User: How does this starting minibinder sit on its target, a DUF3291 domain-containing protein from Actinomycetes?

Target: MPGPVDPLDGPVVVSVTELLADHRRDLPGVVLKGLRMRMGWYAMPGAVGLWLWSLPAKGIGGSISVWASEDDLQRFVGLPHHVDIMKRYGTRSTVRSTKWCADKFEPNLVIERARIWITGRPT

Starting binder: MEKLILVEFTPIDGGEKVKIKVYDENGKKILVVEIIKYKKNSKEKEEEIIKAALKLVKEYMKEN

Predicted structure:
């Protein structure tokens, strides 16, 4: 999905975050906060794309976000909303993440690499 | 084997398009649900619609 920045030929930074809640009852709250987080994302400098994801059978979920630069990603990570989510759920969940740089934004390649990391299963 | 749900948000003129995509264990897309929302919808109603769609997608996945 494109953010407020048009898809460009320039390089991007991709970040994938996974959260496994210790108790499945926490998942609705995490989903709601993720949905609400998108409402500010359209105004974020350097935001290129955002997806939310889940593996319902495993009770895990997270985000895939794409940024024009590492600095743009780090600004987002430091936002009060994002910090709040990590504080509220970080001690009640297992969190892992990965990031990489790509020469340009190619949504299908981003999704494919993210899916392999999320599931641990190459196609 | 687990199936992946992906939710994609796309701004459009007058609103927002929400796509819910489901991928099977081999990475093949097996379901797409598309919701087009216009600016006049309340934020609370918008959240309810998305949650209801996700619930239906999860029920579909249990049967398939």
């Amino acid at each position: 999905m494109p953010g407020p920045v048009d898809p460009l030929d320039g390089p991007v930074v991709v970040s994938v975050t996974e959260l496994l809640a210790d108790h499945r009852r926490d998942l609705p709250g995490v989903v709601l906060k993720g949905l609400r987080m998108r409402m500010g994302w359209y105004a974020m400098p350097g935001a290129v794309g955002l997806w939310l994801w889940s593996l319902p059978a495993k009770g895990i979920g997270g985000s895939i976000s794409v940024w024009a630069s590492e600095d743009d990603l780090q600004r987002f990570v430091g936002l009060p909303h994002h910090v709040d989510i990590m504080k509220r759920y970080g001690t009640r969940s297992t969190v892992r993440s990965t990031k990489w740089c790509a020469d340009k934004f190619e949504p299908n390649l981003v999704i494919e690499r993210a899916r392999i990391w999320i599931t641990g299963r190459p196609t | 084997m687990e199936k992946l749900i992906l939710v994609e948000f796309t701004p459009i003129d007058g609103g927002e398009k929400v796509k819910i995509k489901v991928y099977d264990e081999n990475g093949k897309k097996i379901l797409v649900v598309e919701i087009i929302k216009y600016k006049k919808n309340s934020k609370e109603k918008e959240e309810e619609i998305i949650k209801a769609a996700l619930k239906l997608v999860k029920e579909y996945m249990k049967e398939n």

Reply: The binder's first strand pairs with a target strand, Ile5 and Val7 making backbone hydrogen bonds to target Ser54 and Leu52. Binder Leu4, Leu6 and Phe9 pack on the surrounding, largely hydrophobic surface, while the binder's helix lies against target Leu32, Leu35 and Met39. Every structure and binding effect here is computed rather than measured.

User: With this design as the reference, the first round changes binder Lys58 to Phe. The lysine, in the helix, only grazes target Pro56. What happens?

Reply: Predicted affinity is essentially unchanged. The ring finds no lasting contact, so it seems to offer little in this pose. The reference keeps its lysine.

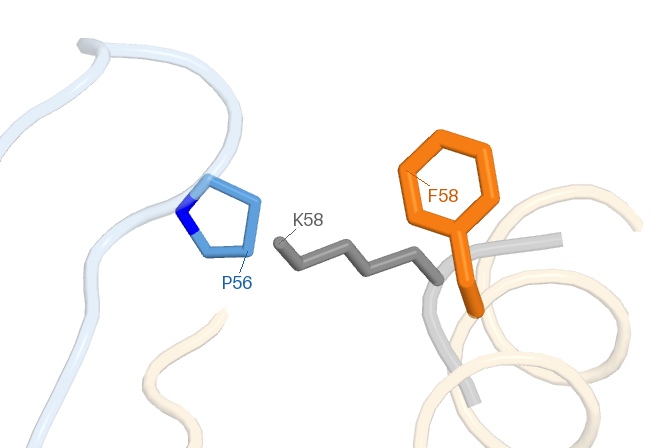
Lys58 to Phe beside target Pro56, with the old side chain gray, the new one orange and target residues blue. In every panel, a dashed line is a polar contact in that particular model; the discussion ignores those that don't recur across predictions.

User: What about binder Ile50 to Glu? This helix residue rests on target Leu35.

Reply: Predicted binding is much stronger, and this becomes the reference. Glu50 packs on target Leu32 and takes over a salt bridge to target Arg36 from binder Glu47. Binder Leu54 also gains contact with target Pro28 and Val31. Glutamate probably suits this border between greasy and charged surface, and may seat the helix better.

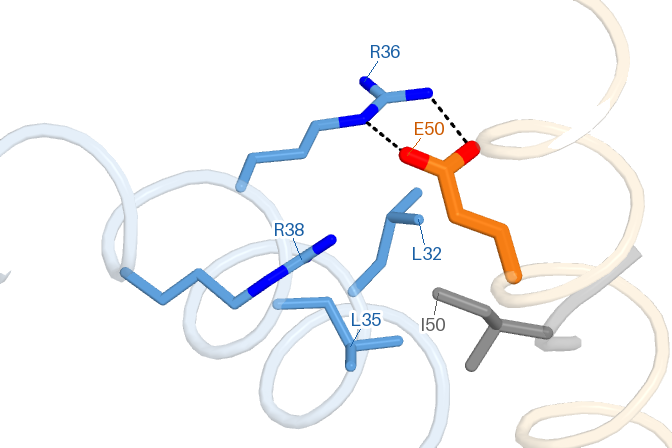
Ile50 to Glu, with target Leu32, Leu35, Arg36 and Arg38.

User: And binder Lys58 to Phe on this reference, where the lysine packs on target Pro28?

Reply: Here predicted affinity decreases sharply, so Lys58 stays. The ring again has no stable partner, but now the pose shifts, and binder Glu50 and Leu54 lose their packing on target Leu32 and Pro28, respectively. The substitution probably costs more because the lysine has become part of the interface.

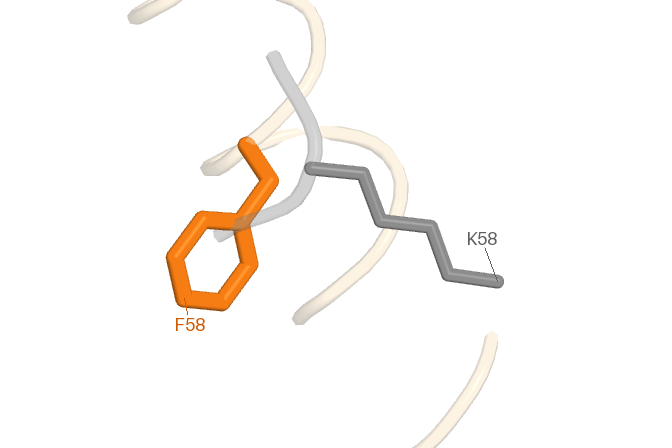
Lys58 to Phe, with the old binder overlaid on the new pose and no target residue near enough to draw.

User: Next is binder Ala53 to Tyr, in the helix. The alanine just brushes target Leu35.

Reply: Predicted binding stays about level, and the reference stands. Tyrosine packs on target Val31 and Leu35 and hydrogen-bonds to target Ser54, but binder Leu54 and Val57 lose Val31. The gains and losses may cancel.

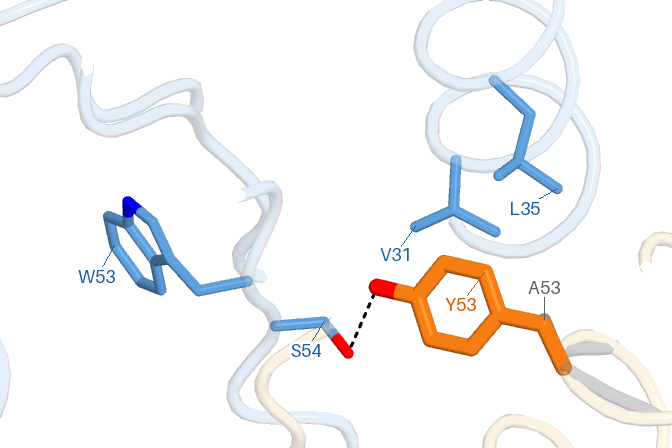
Ala53 to Tyr, with target Val31, Leu35, Trp53 and Ser54.

User: This round combines binder Lys3 to Tyr, Pro11 to Asn, Glu50 to Arg and Leu54 to Asn. Lys3 skims target Ser54 through Pro56, and Pro11 touches target Met1 and Pro2. Glu50 holds target Leu32 and Arg36, while Leu54 covers target Pro28, Val31 and Leu32.

Reply: The set is expected to hurt badly and is dropped. Tyr3 remains marginal and Asn11 meets target Tyr42. Arg50 keeps target Leu32 but loses the salt bridge, and Asn54 only grazes target Pro28. A positive charge near target Arg36 and a polar group on a greasy patch are both plausible causes, though neither is isolated.

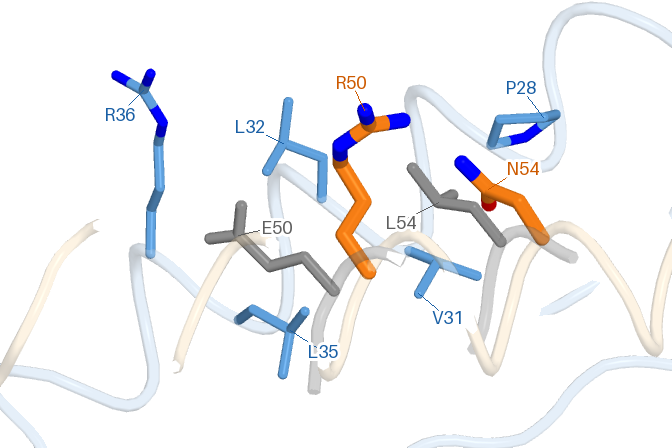
Glu50 to Arg and Leu54 to Asn, with target Pro28, Val31, Leu32, Leu35 and Arg36.

User: How does binder Glu8 to Asp fare? It lies in the first strand, against target Trp51.

Reply: Predicted affinity hardly moves. Aspartate still reaches the tryptophan, so the extra length seems unnecessary. The reference retains Glu8.

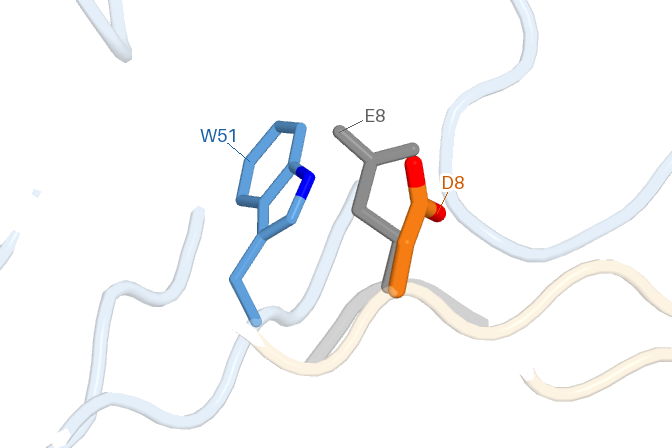
Glu8 to Asp beside target Trp51.

User: Now take binder Glu2 to Tyr, Thr10 to Val, Met61 to Thr and Asn64 to Trp. Glu2 packs on target Leu55 and forms a salt bridge with target Lys58. Met61 contacts target Arg24, Leu27, Pro28 and Pro56. Thr10 and Asn64 barely reach target Met1 and Arg24, respectively.

Reply: Predicted binding is weaker, so none is kept. Tyr2 packs on target Ala57 and Lys58, while Val10 and Trp64 touch little. Thr61 loses target Leu27, Pro28 and a backbone hydrogen bond to Arg24. Threonine may be too short there, though the other substitutions could contribute.

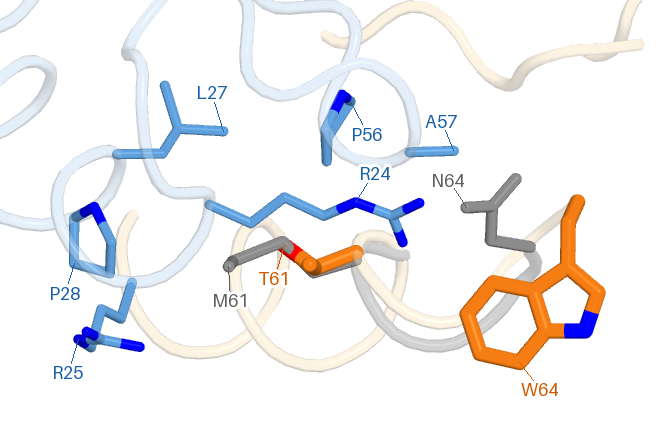
Met61 to Thr and Asn64 to Trp, with target Arg24, Arg25, Leu27, Pro28, Pro56 and Ala57.

User: What of binder Tyr23 to Leu, where the second strand leans on target Arg115?

Reply: It makes little difference to predicted binding. Leucine loses the arginine, which suggests that contact is dispensable. The reference is unchanged.

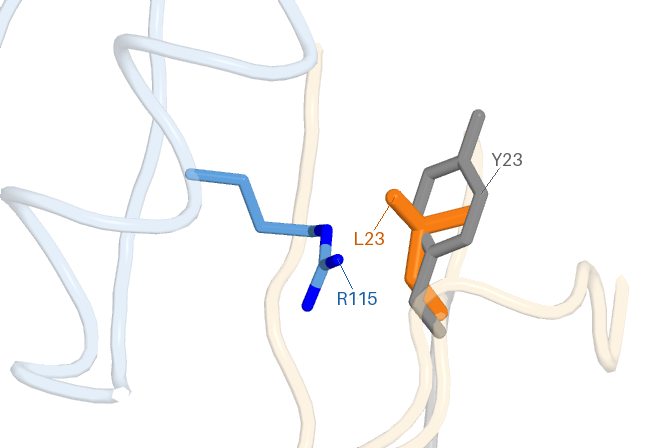
Tyr23 to Leu beside target Arg115.

User: Suppose we change binder Leu6 to Phe, Glu46 to Ile, Leu54 to Ala and Asn64 to Gly. Leu6 packs on target Trp51 and Ile111, and Glu46 pairs with target Arg38. Leu54 covers target Pro28, Val31 and Leu32, and Asn64 grazes target Arg24.

Reply: Predicted affinity decreases steeply, and the set is discarded. Phe6 trades target Trp51 for Trp53 and Ile64, Gly64 brushes target Ala57, and Ile46 and Ala54 have no steady contacts. Both rounds replacing Leu54 fare poorly, hinting that its hydrophobic bulk matters, but each includes other changes.

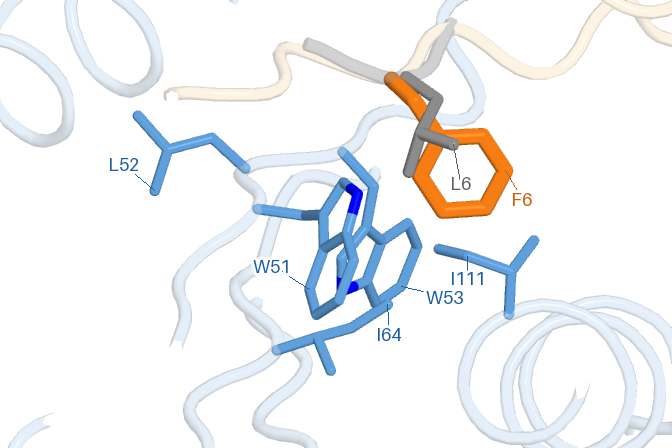
Leu6 to Phe, with target Trp51, Leu52, Trp53, Ile64 and Ile111.

User: And binder Glu2 to Asp alone? This loop residue touches target Leu55 and pairs with target Lys58.

Reply: The predicted effect is negligible. Asp2 keeps the salt bridge and lets go of target Leu55, apparently at little cost. Glu2 remains in the reference.

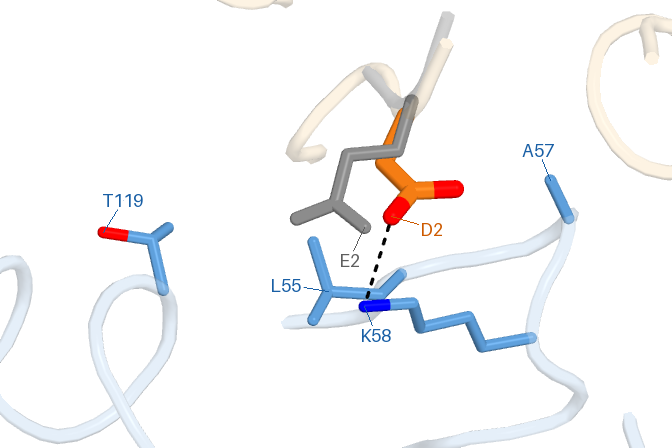
Glu2 to Asp, with target Leu55, Ala57, Lys58 and Thr119.

User: The next round makes binder Glu2 to His, Glu8 to Gly, Phe9 to Pro and Glu46 to Lys. The glutamates contact target Lys58, Trp51 and Arg38, in that order. Phe9 packs among target Leu35, Arg38, Leu50 and Leu52, and its backbone bonds to target Met1.

Reply: Together they are expected to hurt, and are not carried forward. The binder takes a different pose, with none of the new residues in steady contact. Glycine and proline both tend to disrupt strands, so they may undo the pairing, although the blame cannot be apportioned.

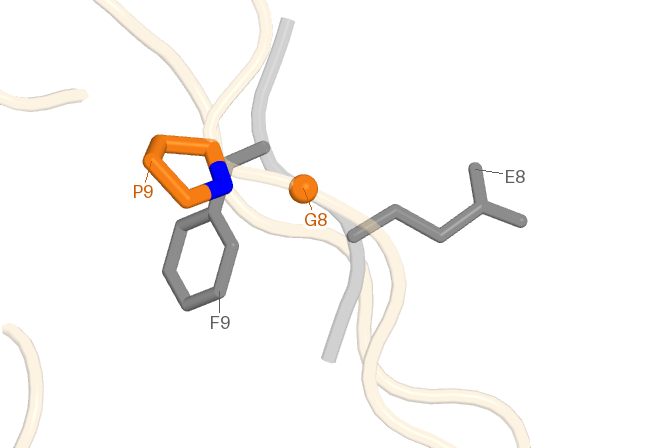
Phe9 to Pro and Glu8 to Gly, with the old binder overlaid on the new pose and no target residue near enough to draw.

User: What does binder Val7 to Gly do? Its backbone hydrogen-bonds to target Leu52.

Reply: Predicted binding is far weaker, so Val7 stays. That hydrogen bond survives, but the pose shifts, and binder Phe9, Glu16 and Glu46 lose contacts with target Leu50, Tyr42 and Arg38, respectively. Valine's branched side chain probably steadies the strand in a way flexible glycine cannot.

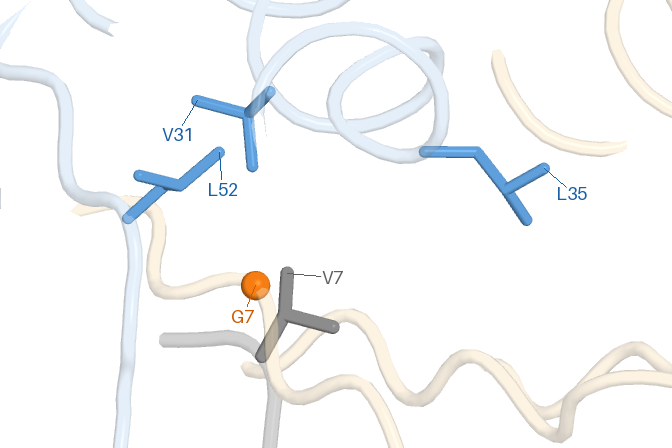
Val7 to Gly, with target Val31, Leu35 and Leu52.

User: How about binder Glu8 to Val, at the contact with target Trp51?

Reply: Predicted affinity is much the same, and the reference holds. Valine packs on the tryptophan as both acids do, so charge seems unimportant here.

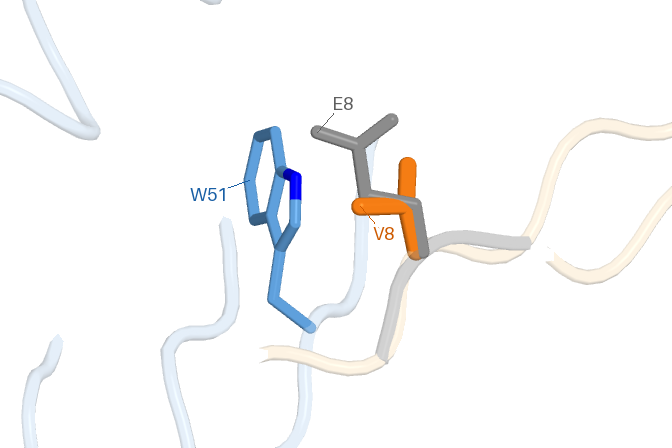
Glu8 to Val beside target Trp51.

User: Consider binder Met1 to Ser, Glu2 to Tyr, Val7 to Ile and Lys62 to Ala. Met1 and Lys62 have no regular partners, Glu2 contacts target Leu55 and Lys58, and Val7 pairs with target Leu52.

Reply: Predicted affinity increases, and all four enter the reference. Ile7 keeps the backbone bond and adds packing on target Leu52. Tyr2 gives up the salt bridge but lies on target Leu55 and Lys58, while Ser1 and Ala62 skim target Ala57 and Arg24. Fuller hydrophobic packing is a plausible reason, but no single substitution can take the credit.

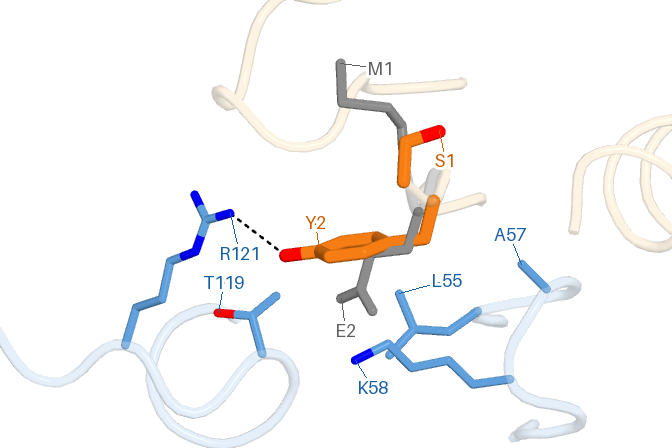
Glu2 to Tyr and Met1 to Ser, with target Leu55, Ala57, Lys58, Thr119 and Arg121.

User: Then binder Tyr2 to Leu, where the ring rests on target Leu55 and Lys58?

Reply: Predicted binding is comparable. Leucine touches the same residues, so an aromatic ring appears optional. The reference keeps Tyr2.

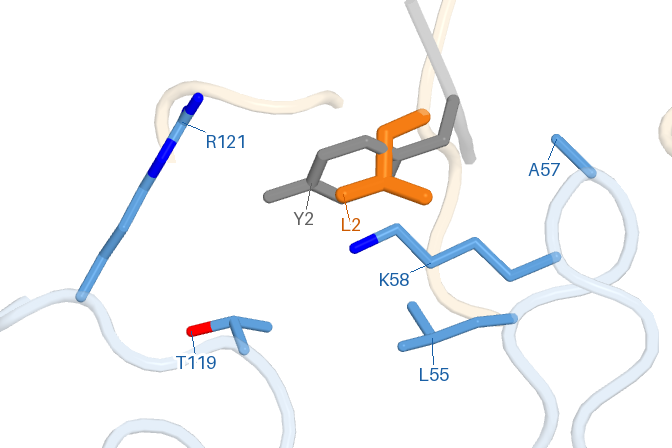
Tyr2 to Leu, with target Leu55, Ala57, Lys58, Thr119 and Arg121.

User: Now combine binder Tyr2 to Phe, Phe9 to Met, Gly27 to Asp and Met61 to Glu. Tyr2 touches target Leu55 and Lys58, and Phe9 sits among target Leu35, Arg38, Leu50, Trp51 and Leu52. Gly27, in a loop, grazes target Arg115, and Met61 contacts target Arg24, Leu27, Pro28 and Pro56.

Reply: Predicted affinity decreases, and the reference stands. Asp27 gains a salt bridge to target Arg115, and Phe2 swaps target Leu55 for Ala57. Met9 loses target Leu35 and Trp51, while Glu61, like the earlier threonine, loses target Leu27 and Pro28. The lost packing may outweigh the new charge pair.

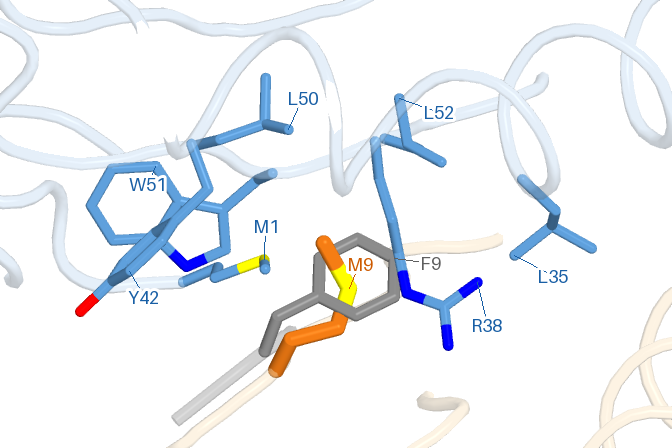
Phe9 to Met, with target Met1, Leu35, Arg38, Tyr42, Leu50, Trp51 and Leu52.

User: What about binder Val57 to Ile, in the helix against target Leu27, Pro28 and Val31?

Reply: No real change in affinity is predicted, so Val57 stays. Isoleucine keeps those partners, but binder Leu54 loses target Val31, suggesting the extra bulk merely redistributes the packing.

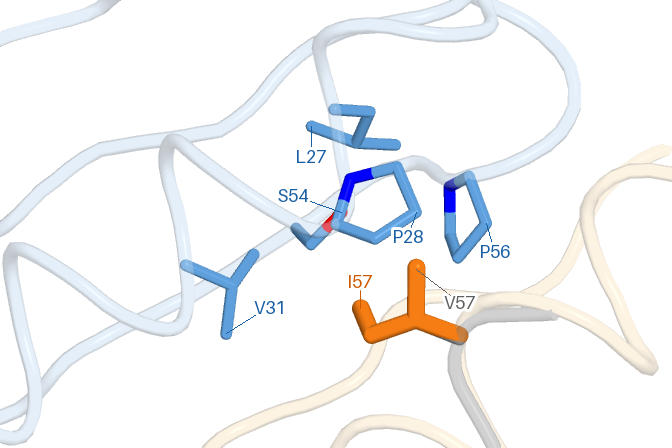
Val57 to Ile, with target Leu27, Pro28, Val31, Ser54 and Pro56.

User: And binder Tyr60 to Arg? This helix residue packs on target Pro56.

Reply: That is expected to hurt greatly, and Tyr60 is retained. Arginine finds no stable contact. Farther away, binder Phe9 loses target Leu50 and Trp51, and binder Glu46 loses its salt bridge. Nonpolar packing on the proline probably helps hold the binder in position.

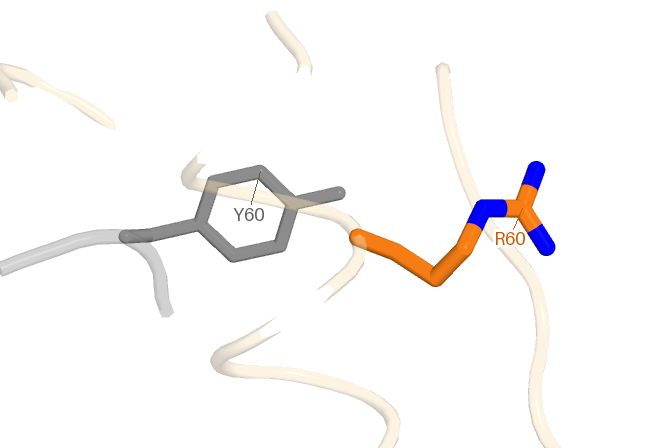
Tyr60 to Arg, with the old binder overlaid on the new pose and no target residue near enough to draw.

User: This round has binder Lys37 to Ala, Glu46 to Lys, Val57 to Leu and Tyr60 to Met. Lys37 sits near the like-charged target Arg38, with which Glu46 pairs. Val57 touches target Leu27, Pro28 and Val31, and Tyr60 touches target Pro56.

Reply: Predicted binding is about equal, leaving the reference as it is. Ala37 removes the like-charge pairing, while Lys46 loses the salt bridge. Leu57 adds target Pro56 to its contacts, and Met60 keeps that proline covered, consistent with a need for nonpolar packing there. Opposing effects could be cancelling.

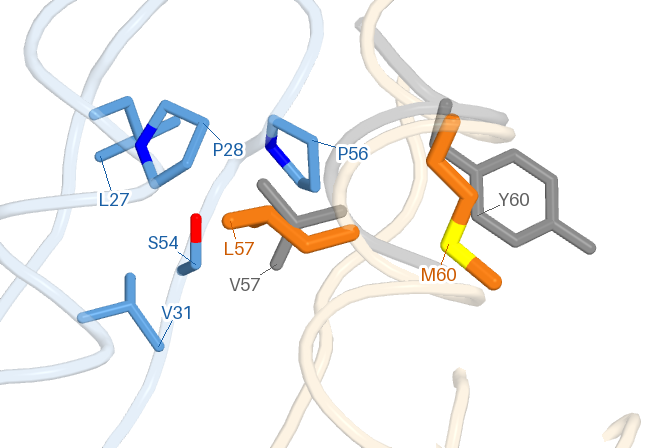
Val57 to Leu and Tyr60 to Met, with target Leu27, Pro28, Val31, Ser54 and Pro56.

User: Which design comes out best overall?

Reply: The one carrying Ile50 to Glu together with Met1 to Ser, Glu2 to Tyr, Val7 to Ile and Lys62 to Ala. Its interface is modelled with confidence, and its predicted binding is much stronger than the starting design's.

Final binder: SYKLILIEFTPIDGGEKVKIKVYDENGKKILVVEIIKYKKNSKEKEEEIEKAALKLVKEYMAEN

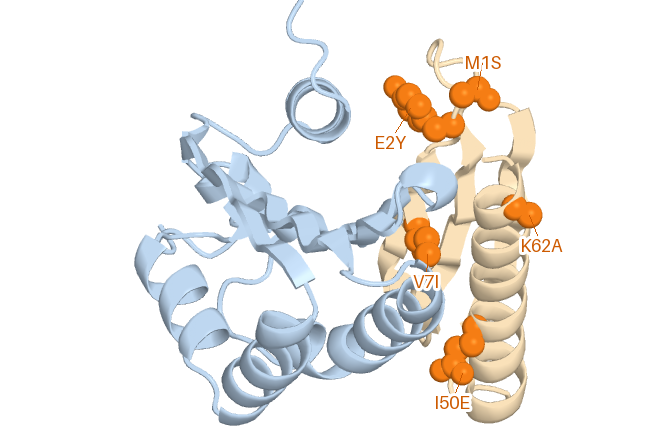
The final complex, with the target pale blue, the binder pale orange and side chains that differ from the start as orange spheres.

User: So what does this target want from a binder?

Reply: The predictions favor a firm strand paired with target Leu52 and Ser54, with a branched hydrophobic residue at binder position 7. Binder Leu4, Leu6 and Phe9 supply the packing around it, while positions 2 and 8 accept acidic or nonpolar side chains.

On the binder's helix, the clearest predicted gain is glutamate at position 50, facing target Arg36. The predictions also favor Lys58 against target Pro28, and tyrosine or perhaps methionine at position 60 against target Pro56. Binder Leu54, Val57 and Met61 cover the hydrophobic patch around target Leu27, Pro28 and Val31. Binder Glu16 and Glu46 pair with target Arg38, though Glu46 appears replaceable in at least one combination.

Avoid glycine at binder position 7, phenylalanine at 58 once the helix is seated, and arginine at 60. With less certainty, since the evidence comes from combined substitutions, the predictions also disfavor arginine at 50, replacing Phe9, and small or polar residues at 54 and 61.